Researcher: Which surface of the target does this nanobody cover?

Modeller: Mainly a helix mixing leucines with arginines, plus neighbouring strands and loops, on a DUF3006 domain-containing protein from Clostridia. All structures and binding outcomes here are computed, not measured.

Researcher: The target sequence is MKSIDRFEGDIAIIDDDGKLYGMRRDMLPSDAAEGDIIAADEHGNITIQKEATDAWRLSLRQRLMLLSDESKRD

The starting nanobody, our first baseline, is QVQLQESGGGLVQAGGSLRLSCAASGTIFIPKATGWYRQAPGKERELVAGIGKFGETFYADSVKSRFTISRDNAKNTVYLQMNSLKPEDTAVYYCAAIIGFYSEPAYWGQGTQVTVSS

Backbone model:
């Protein structure tokens, strides 16, 4: 899963599951924002995965609660 | 690799305040989410507050309005400001962080003791 970590001028820093790399900002949709989940379509165009982005943000509390449960198992 | 270190714990009188810090080292990444947890003797560890990389926050009902979670991206540090402390807040406080969306393991700090005397 890839997301936009931050913008640095004309460069977007992309987070690919913990691995950072740079991409030109103009390769992203004009409405792209930091924290958006992105994907390439079959033609290589970058799209914003709005539903995935919204779902991740809504699930944040549950993800942190799962960490507490996992620590008890260990 | 990633190391989390809690600090700021200690002994404080009821009604007092403390600020806990959770500093991340070994990475330049801001975690996708960071949580503060606490565990009192004889109780299960519970999530107290959480903050997402892009500003999302939430709190356990028992600490809402008294505790504030925040983050300083330049220092890669998450804070828990604890006001109006009660003896019931006495616990070991831990921070934990999620670096990735799905495949990354969580990282935990060692814990810091907070003791609130009456």
């Amino acid at each position: 899963m890839k997301s936009i970590d931050r913008f640095e001028g004309d460069i977007a820093i992309i987070d690919d599951d913990g691995k950072l790399y740079g991409m030109r900002r103009d390769m992203l949709p004009s409405d792209a924002a930091e924290g958006d989940i992105i994907a390439a379509d079959e033609h290589g165009n970058i799209t914003i995965q709005k539903e995935a982005t919204d779902a991740w943000r809504l699930s944040l509390r549950q993800r942190l609660m799962l960490l507490s449960d996992e620590s008890k198992r260990d | 690799q990633v190391q989390l270190q809690e600090s700021g714990g200690g002994l404080v009188q009821a009604g007092g305040s403390l600020r806990l810090s959770c500093a991340a080292s070994g990475t330049i990444f801001i975690p996708k989410a960071t949580g503060w947890y606490r565990q009192a003797p004889g109780k299960e560890r519970e999530l107290v507050a959480g903050i997402g990389k892009f500003g999302e926050t939430f709190y356990a009902d028992s600490v809402k309005s008294r505790f504030t979670i925040s983050r300083d991206n330049a220092k890669n540090t998450v804070y828990l400001q604890m006001n109006s402390l009660k003896p019931e807040d006495t616990a070991v406080y831990y921070c934990a962080a999620i670096i990735g969306f799905y495949s990354e393991p969580a990282y935990w700090g060692q814990g810091t003791q907070v003791t609130v005397s009456s």

Numbering runs sequentially along each chain, without an antibody scheme. Does the binder mutant F101->Y outperform the baseline?

Modeller: No, they are predicted to perform alike, so the baseline stays. In CDR3, tyrosine still lies against target M1, S3 and W56, but loses target I37 and a backbone hydrogen bond to target R63. Binder Y102 gains contact with target W56, perhaps compensating.

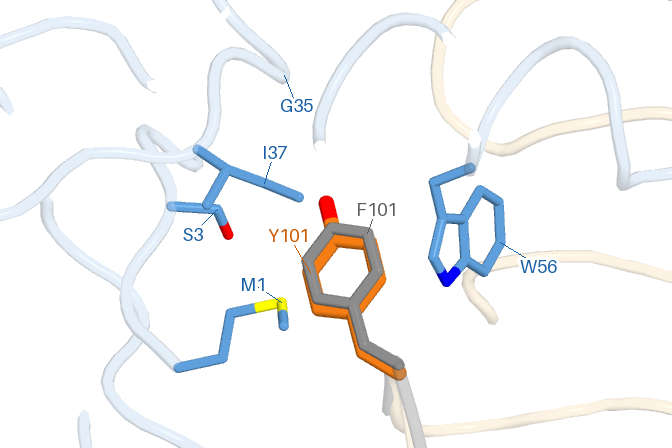
F101->Y beside target M1, S3 and W56, with the old side chain gray, the new orange and target residues blue. In every panel, a dashed line is a polar contact in that particular model; the text goes by what most predictions agree on, which may be fewer bonds.

Researcher: Would F29->L/F54->N/I98->T impair recognition?

Modeller: No, predicted recognition stays steady, and the baseline stands. Binder L29 adds target D15, and N54 hydrogen-bonds to target D36 and the target's G35 backbone. The smaller T98 keeps target L67 but loses R63 and L64, so gains and losses may cancel.

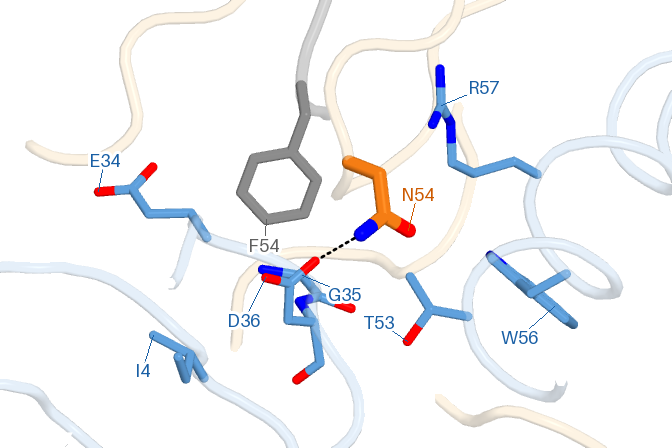
F54->N near target G35, D36 and R57.

Researcher: Does G35->E give the binder better affinity?

Modeller: No, predicted affinity is about equal, so glycine stays. This CDR1 position only grazes target L64, whereas glutamate forms a salt bridge with target R63. However, the pose shifts, and binder A33 loses its packing and Y37 its hydrogen bond with target L64.

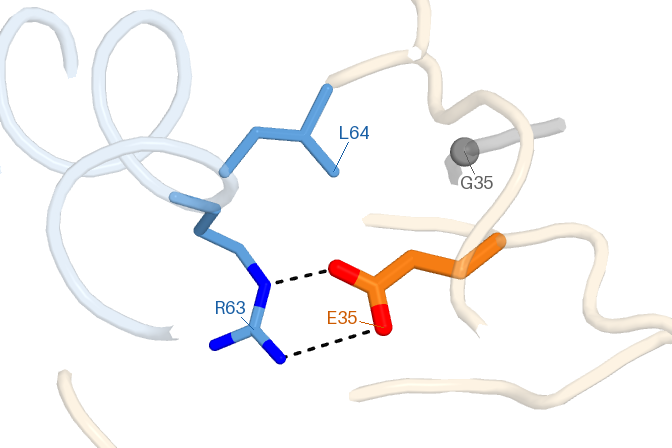
G35->E beside target R63 and L64.

Researcher: Does G35->R/Y59->F/Y102->F outperform the baseline?

Modeller: No, it is predicted to underperform badly and is dropped. In the baseline, binder Y59 bonds through its backbone to target R61, and Y102 touches target M1. The mutant cannot be placed reliably, so contacts cannot say which change is responsible.

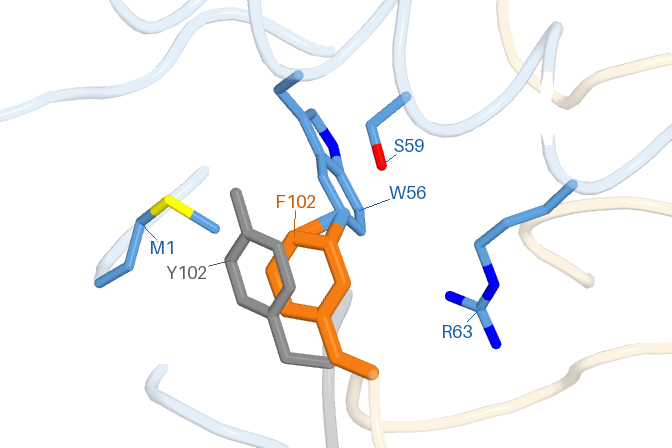
Y102->F with target M1, W56 and R63.

Researcher: Would F54->N alone impair recognition?

Modeller: Yes, predicted recognition is impaired, so the baseline holds. The CDR2 phenylalanine rests on target E34 and G35, while asparagine here finds no lasting partner. Binder Y59 also loses its bond to target R61. Since N54 does hydrogen-bond in the earlier combination, its value seems to depend on context.

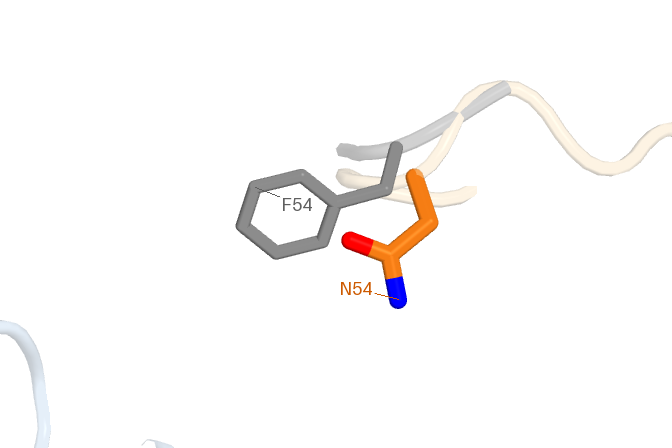
F54->N, with the old binder laid onto the new pose and no target residue near enough to draw.

Researcher: Does K53->S/F54->N/G100->S give better affinity?

Modeller: Yes, predicted affinity is better, and this becomes the baseline. Binder position 53 gives up its salt bridge to target D5, N54 moves onto target R57, and S100 brushes target R63 instead of W56. In CDR1, the backbones of I28 and I30 gain hydrogen bonds to target R6 and D5. Those also appear in an earlier neutral mutant, so they are an incomplete explanation, and no single change can take the credit.

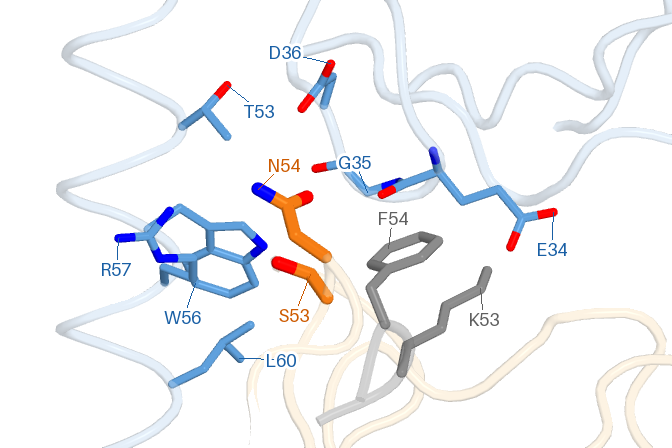
K53->S/F54->N near target E34, G35, W56 and R57.

Researcher: Does I98->L outperform this baseline?

Modeller: No, it is predicted to underperform, so isoleucine stays. Binder I98 sits against target L60, R63 and L64; leucine keeps R63 but trades the other two for L67. Binder K32 and A33 also lose target L60. Branching near the backbone, shared by isoleucine and the threonine tolerated earlier in combination, may fit this helix better.

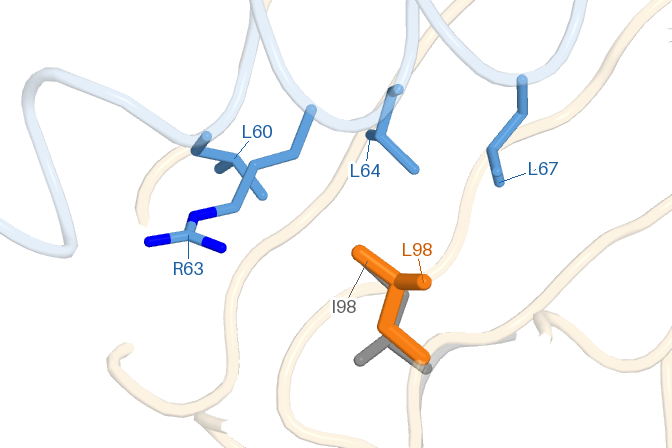
I98->L among target L60, R63, L64 and L67.

Researcher: Would G52->L impair recognition?

Modeller: No, predicted recognition improves greatly, and this mutant becomes the baseline. Glycine has no stable target contact, whereas leucine reaches from CDR2 to target R57. Arginine has a hydrocarbon stalk beneath its charged tip, which plausibly gives leucine a nonpolar surface to cover.

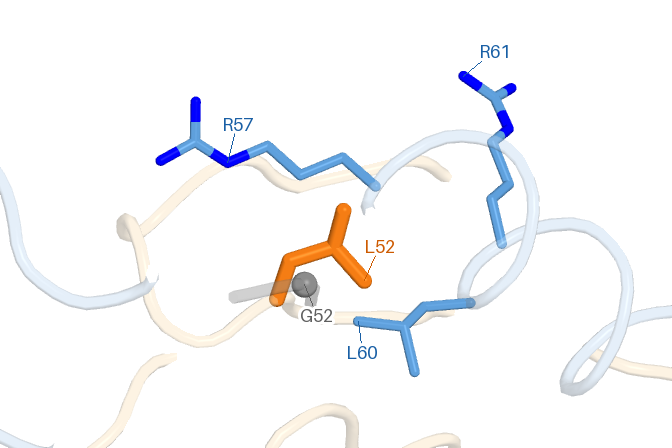
G52->L beside target R57, L60 and R61.

Researcher: With L52 in place, does F101->Y give better affinity?

Modeller: No, predicted affinity is about equal, and phenylalanine stays. Either ring contacts target M1 and W56. Binder Y102 gains a backbone hydrogen bond to target R63 without evident benefit.

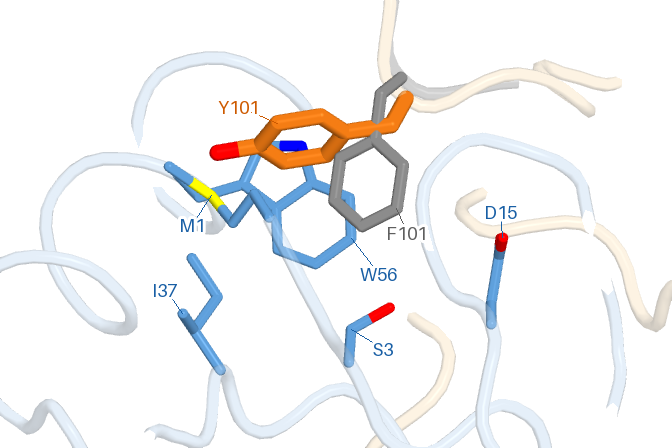
F101->Y with target M1, S3 and W56.

Researcher: Does F29->S/F101->Y/Y102->T outperform the baseline?

Modeller: No, they are predicted to perform alike, so nothing carries forward. The small S29 keeps target L20 but loses D15 and G18. Binder Y101 adds target L60 and a hydrogen bond to the target's G35 backbone, while the backbones of binder residues 100 to 102 bond to target R63. These gains may offset the lost packing.

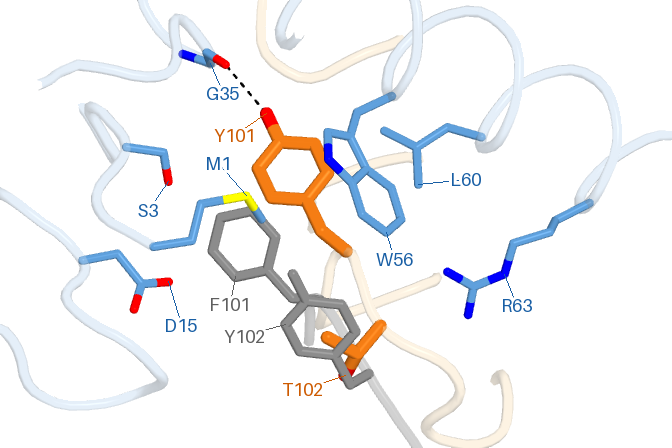
F101->Y/Y102->T near target G35, W56, L60 and R63.

Researcher: Would I30->V/G35->Y/S100->T impair recognition?

Modeller: Yes, predicted recognition is severely impaired, and the baseline stands. Binder V30 preserves the contacts with target D5 and R6, while T100 loses a faint touch on target R63. Binder Y35 presses against target L64, Y37 loses its hydrogen bond there, and I98 loses target L60 and R63. Crowding at binder position 35 is plausible, though not isolated here.

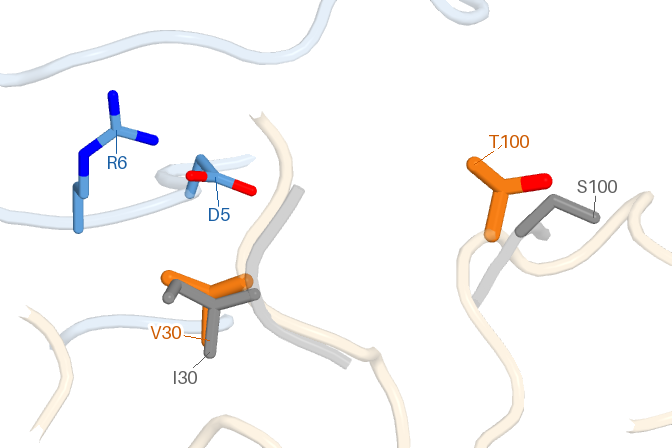
I30->V/S100->T, with target D5 and R6.

Researcher: Does I28->T/F29->S/F101->Y give better affinity?

Modeller: No, predicted affinity is about equal, so the baseline stays. Binder T28 keeps the backbone bond to target R6 but loses target L20, and S29 retains only that leucine. Binder Y101 extends to target S3, I37 and L60 and hydrogen-bonds with target G35 and R63, possibly making up for the smaller CDR1 side chains.

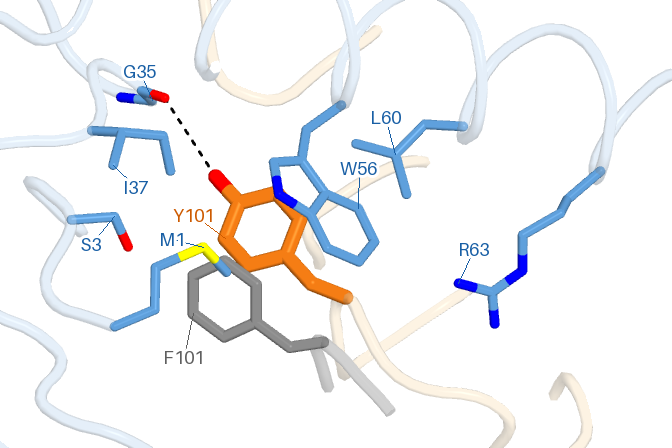
F101->Y among target M1, G35, I37, W56 and R63.

Researcher: Does G35->L/L52->F/F101->A outperform the baseline?

Modeller: No, it is predicted to underperform by a wide margin and is dropped. Binder L35 meets target L64, and F52 spreads from target R57 to W56 and L60, but binder A33 loses both target leucines. Alanine at 101 also gives up target M1 and W56. Added bulk, the missing ring or both could be responsible.

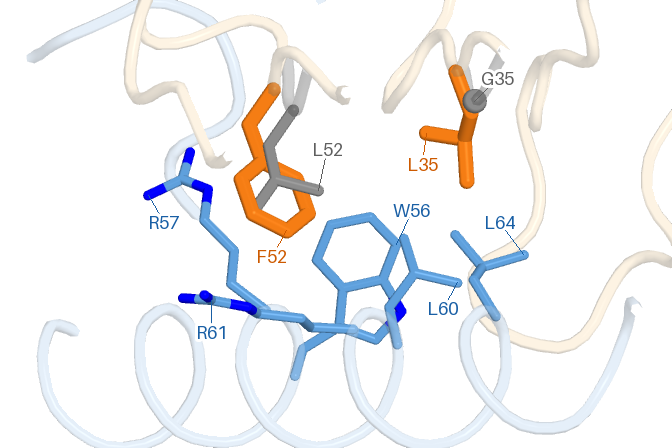
G35->L/L52->F beside target W56, R57, L60 and L64.

Researcher: Would G35->W alone impair recognition?

Modeller: Yes, predicted recognition falls sharply, so glycine stays. Tryptophan reaches target L64 and L67, but binder A33 and I98 lose target L64, and binder K32 loses target L60. Glycine apparently leaves room for its neighbours to meet the helix. That fits the other substitutions here, since even the tolerated glutamate shifts the pose, perhaps repaying the cost with its salt bridge.

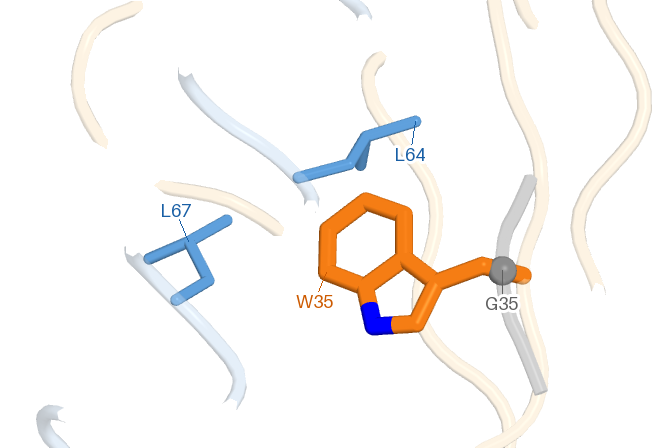
G35->W beside target L64 and L67.

Researcher: Does P105->E give better affinity?

Modeller: No, predicted affinity is about equal, and proline stays. This CDR3 proline has no consistent target contact. Glutamate only skims target R63, forming no salt bridge, while binder E104 loses its backbone bond to that arginine.

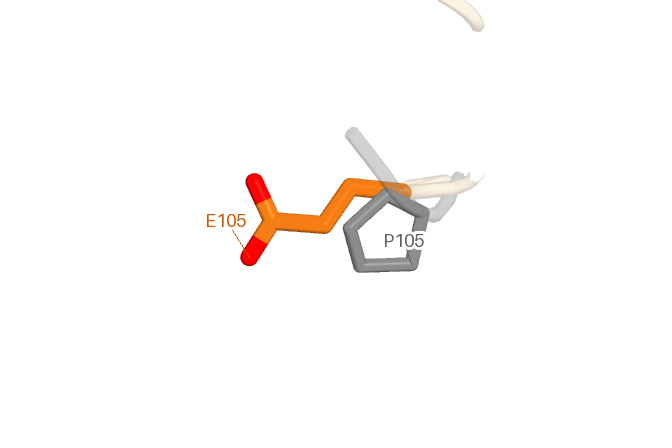
P105->E, with no target residue near enough to draw.

Researcher: Does F101->M outperform the baseline?

Modeller: No, they are predicted to perform alike, so the baseline holds. Methionine loses target M1 but keeps W56, suggesting that a flexible nonpolar chain can stand in for the ring.

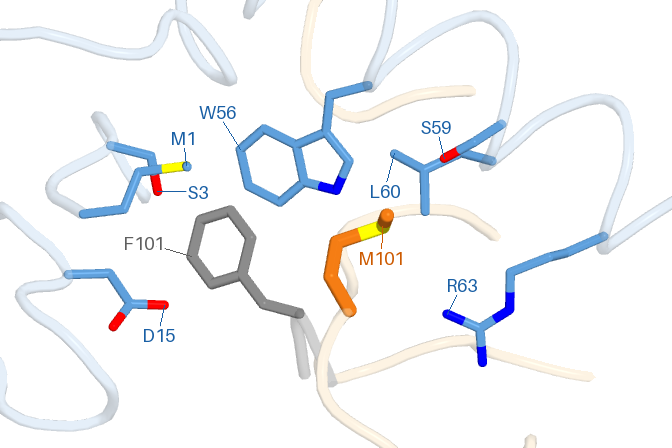
F101->M near target M1 and W56.

Researcher: Which design is best overall?

Modeller: The one carrying G52->L/K53->S/F54->N/G100->S. It is predicted to bind far better than the start, with moderate confidence in the modelled interface.

Its sequence is QVQLQESGGGLVQAGGSLRLSCAASGTIFIPKATGWYRQAPGKERELVAGILSNGETFYADSVKSRFTISRDNAKNTVYLQMNSLKPEDTAVYYCAAIISFYSEPAYWGQGTQVTVSS

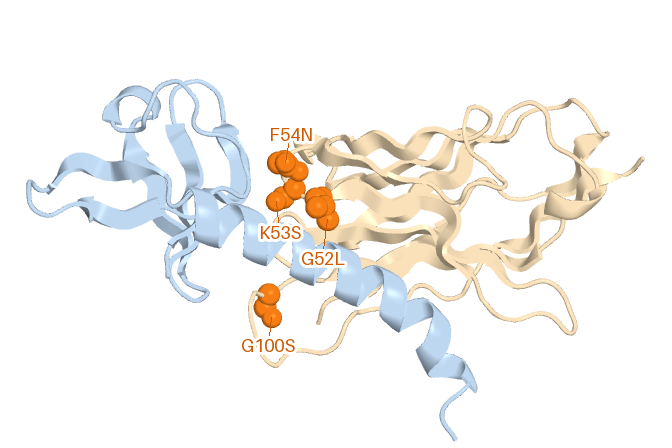
The final complex, with the target pale blue, the binder pale orange and side chains that differ from the start as orange spheres.

Researcher: What does this target want from a binder?

Modeller: The predictions favor nonpolar packing along target L60, L64 and L67, supplied by binder A33, Y37, L47, F58, I98, A106 and W108, with isoleucine preferred to leucine at 98. The clearest single gain is leucine at binder 52 against target R57. The small polar S53, N54 and S100 are favored as a set, although N54 alone is unfavorable.

Around that core, binder K32 pairs with target D5 and D15, binder E44 with target K72, and binder R71 with target E34, while the CDR1 backbone bonds to target D5 and R6. Binder 101 accepts phenylalanine, tyrosine or methionine against target W56. Above all, the predictions favor avoiding bulk at binder 35, where a new contact can cost the surrounding residues their fit against the helix.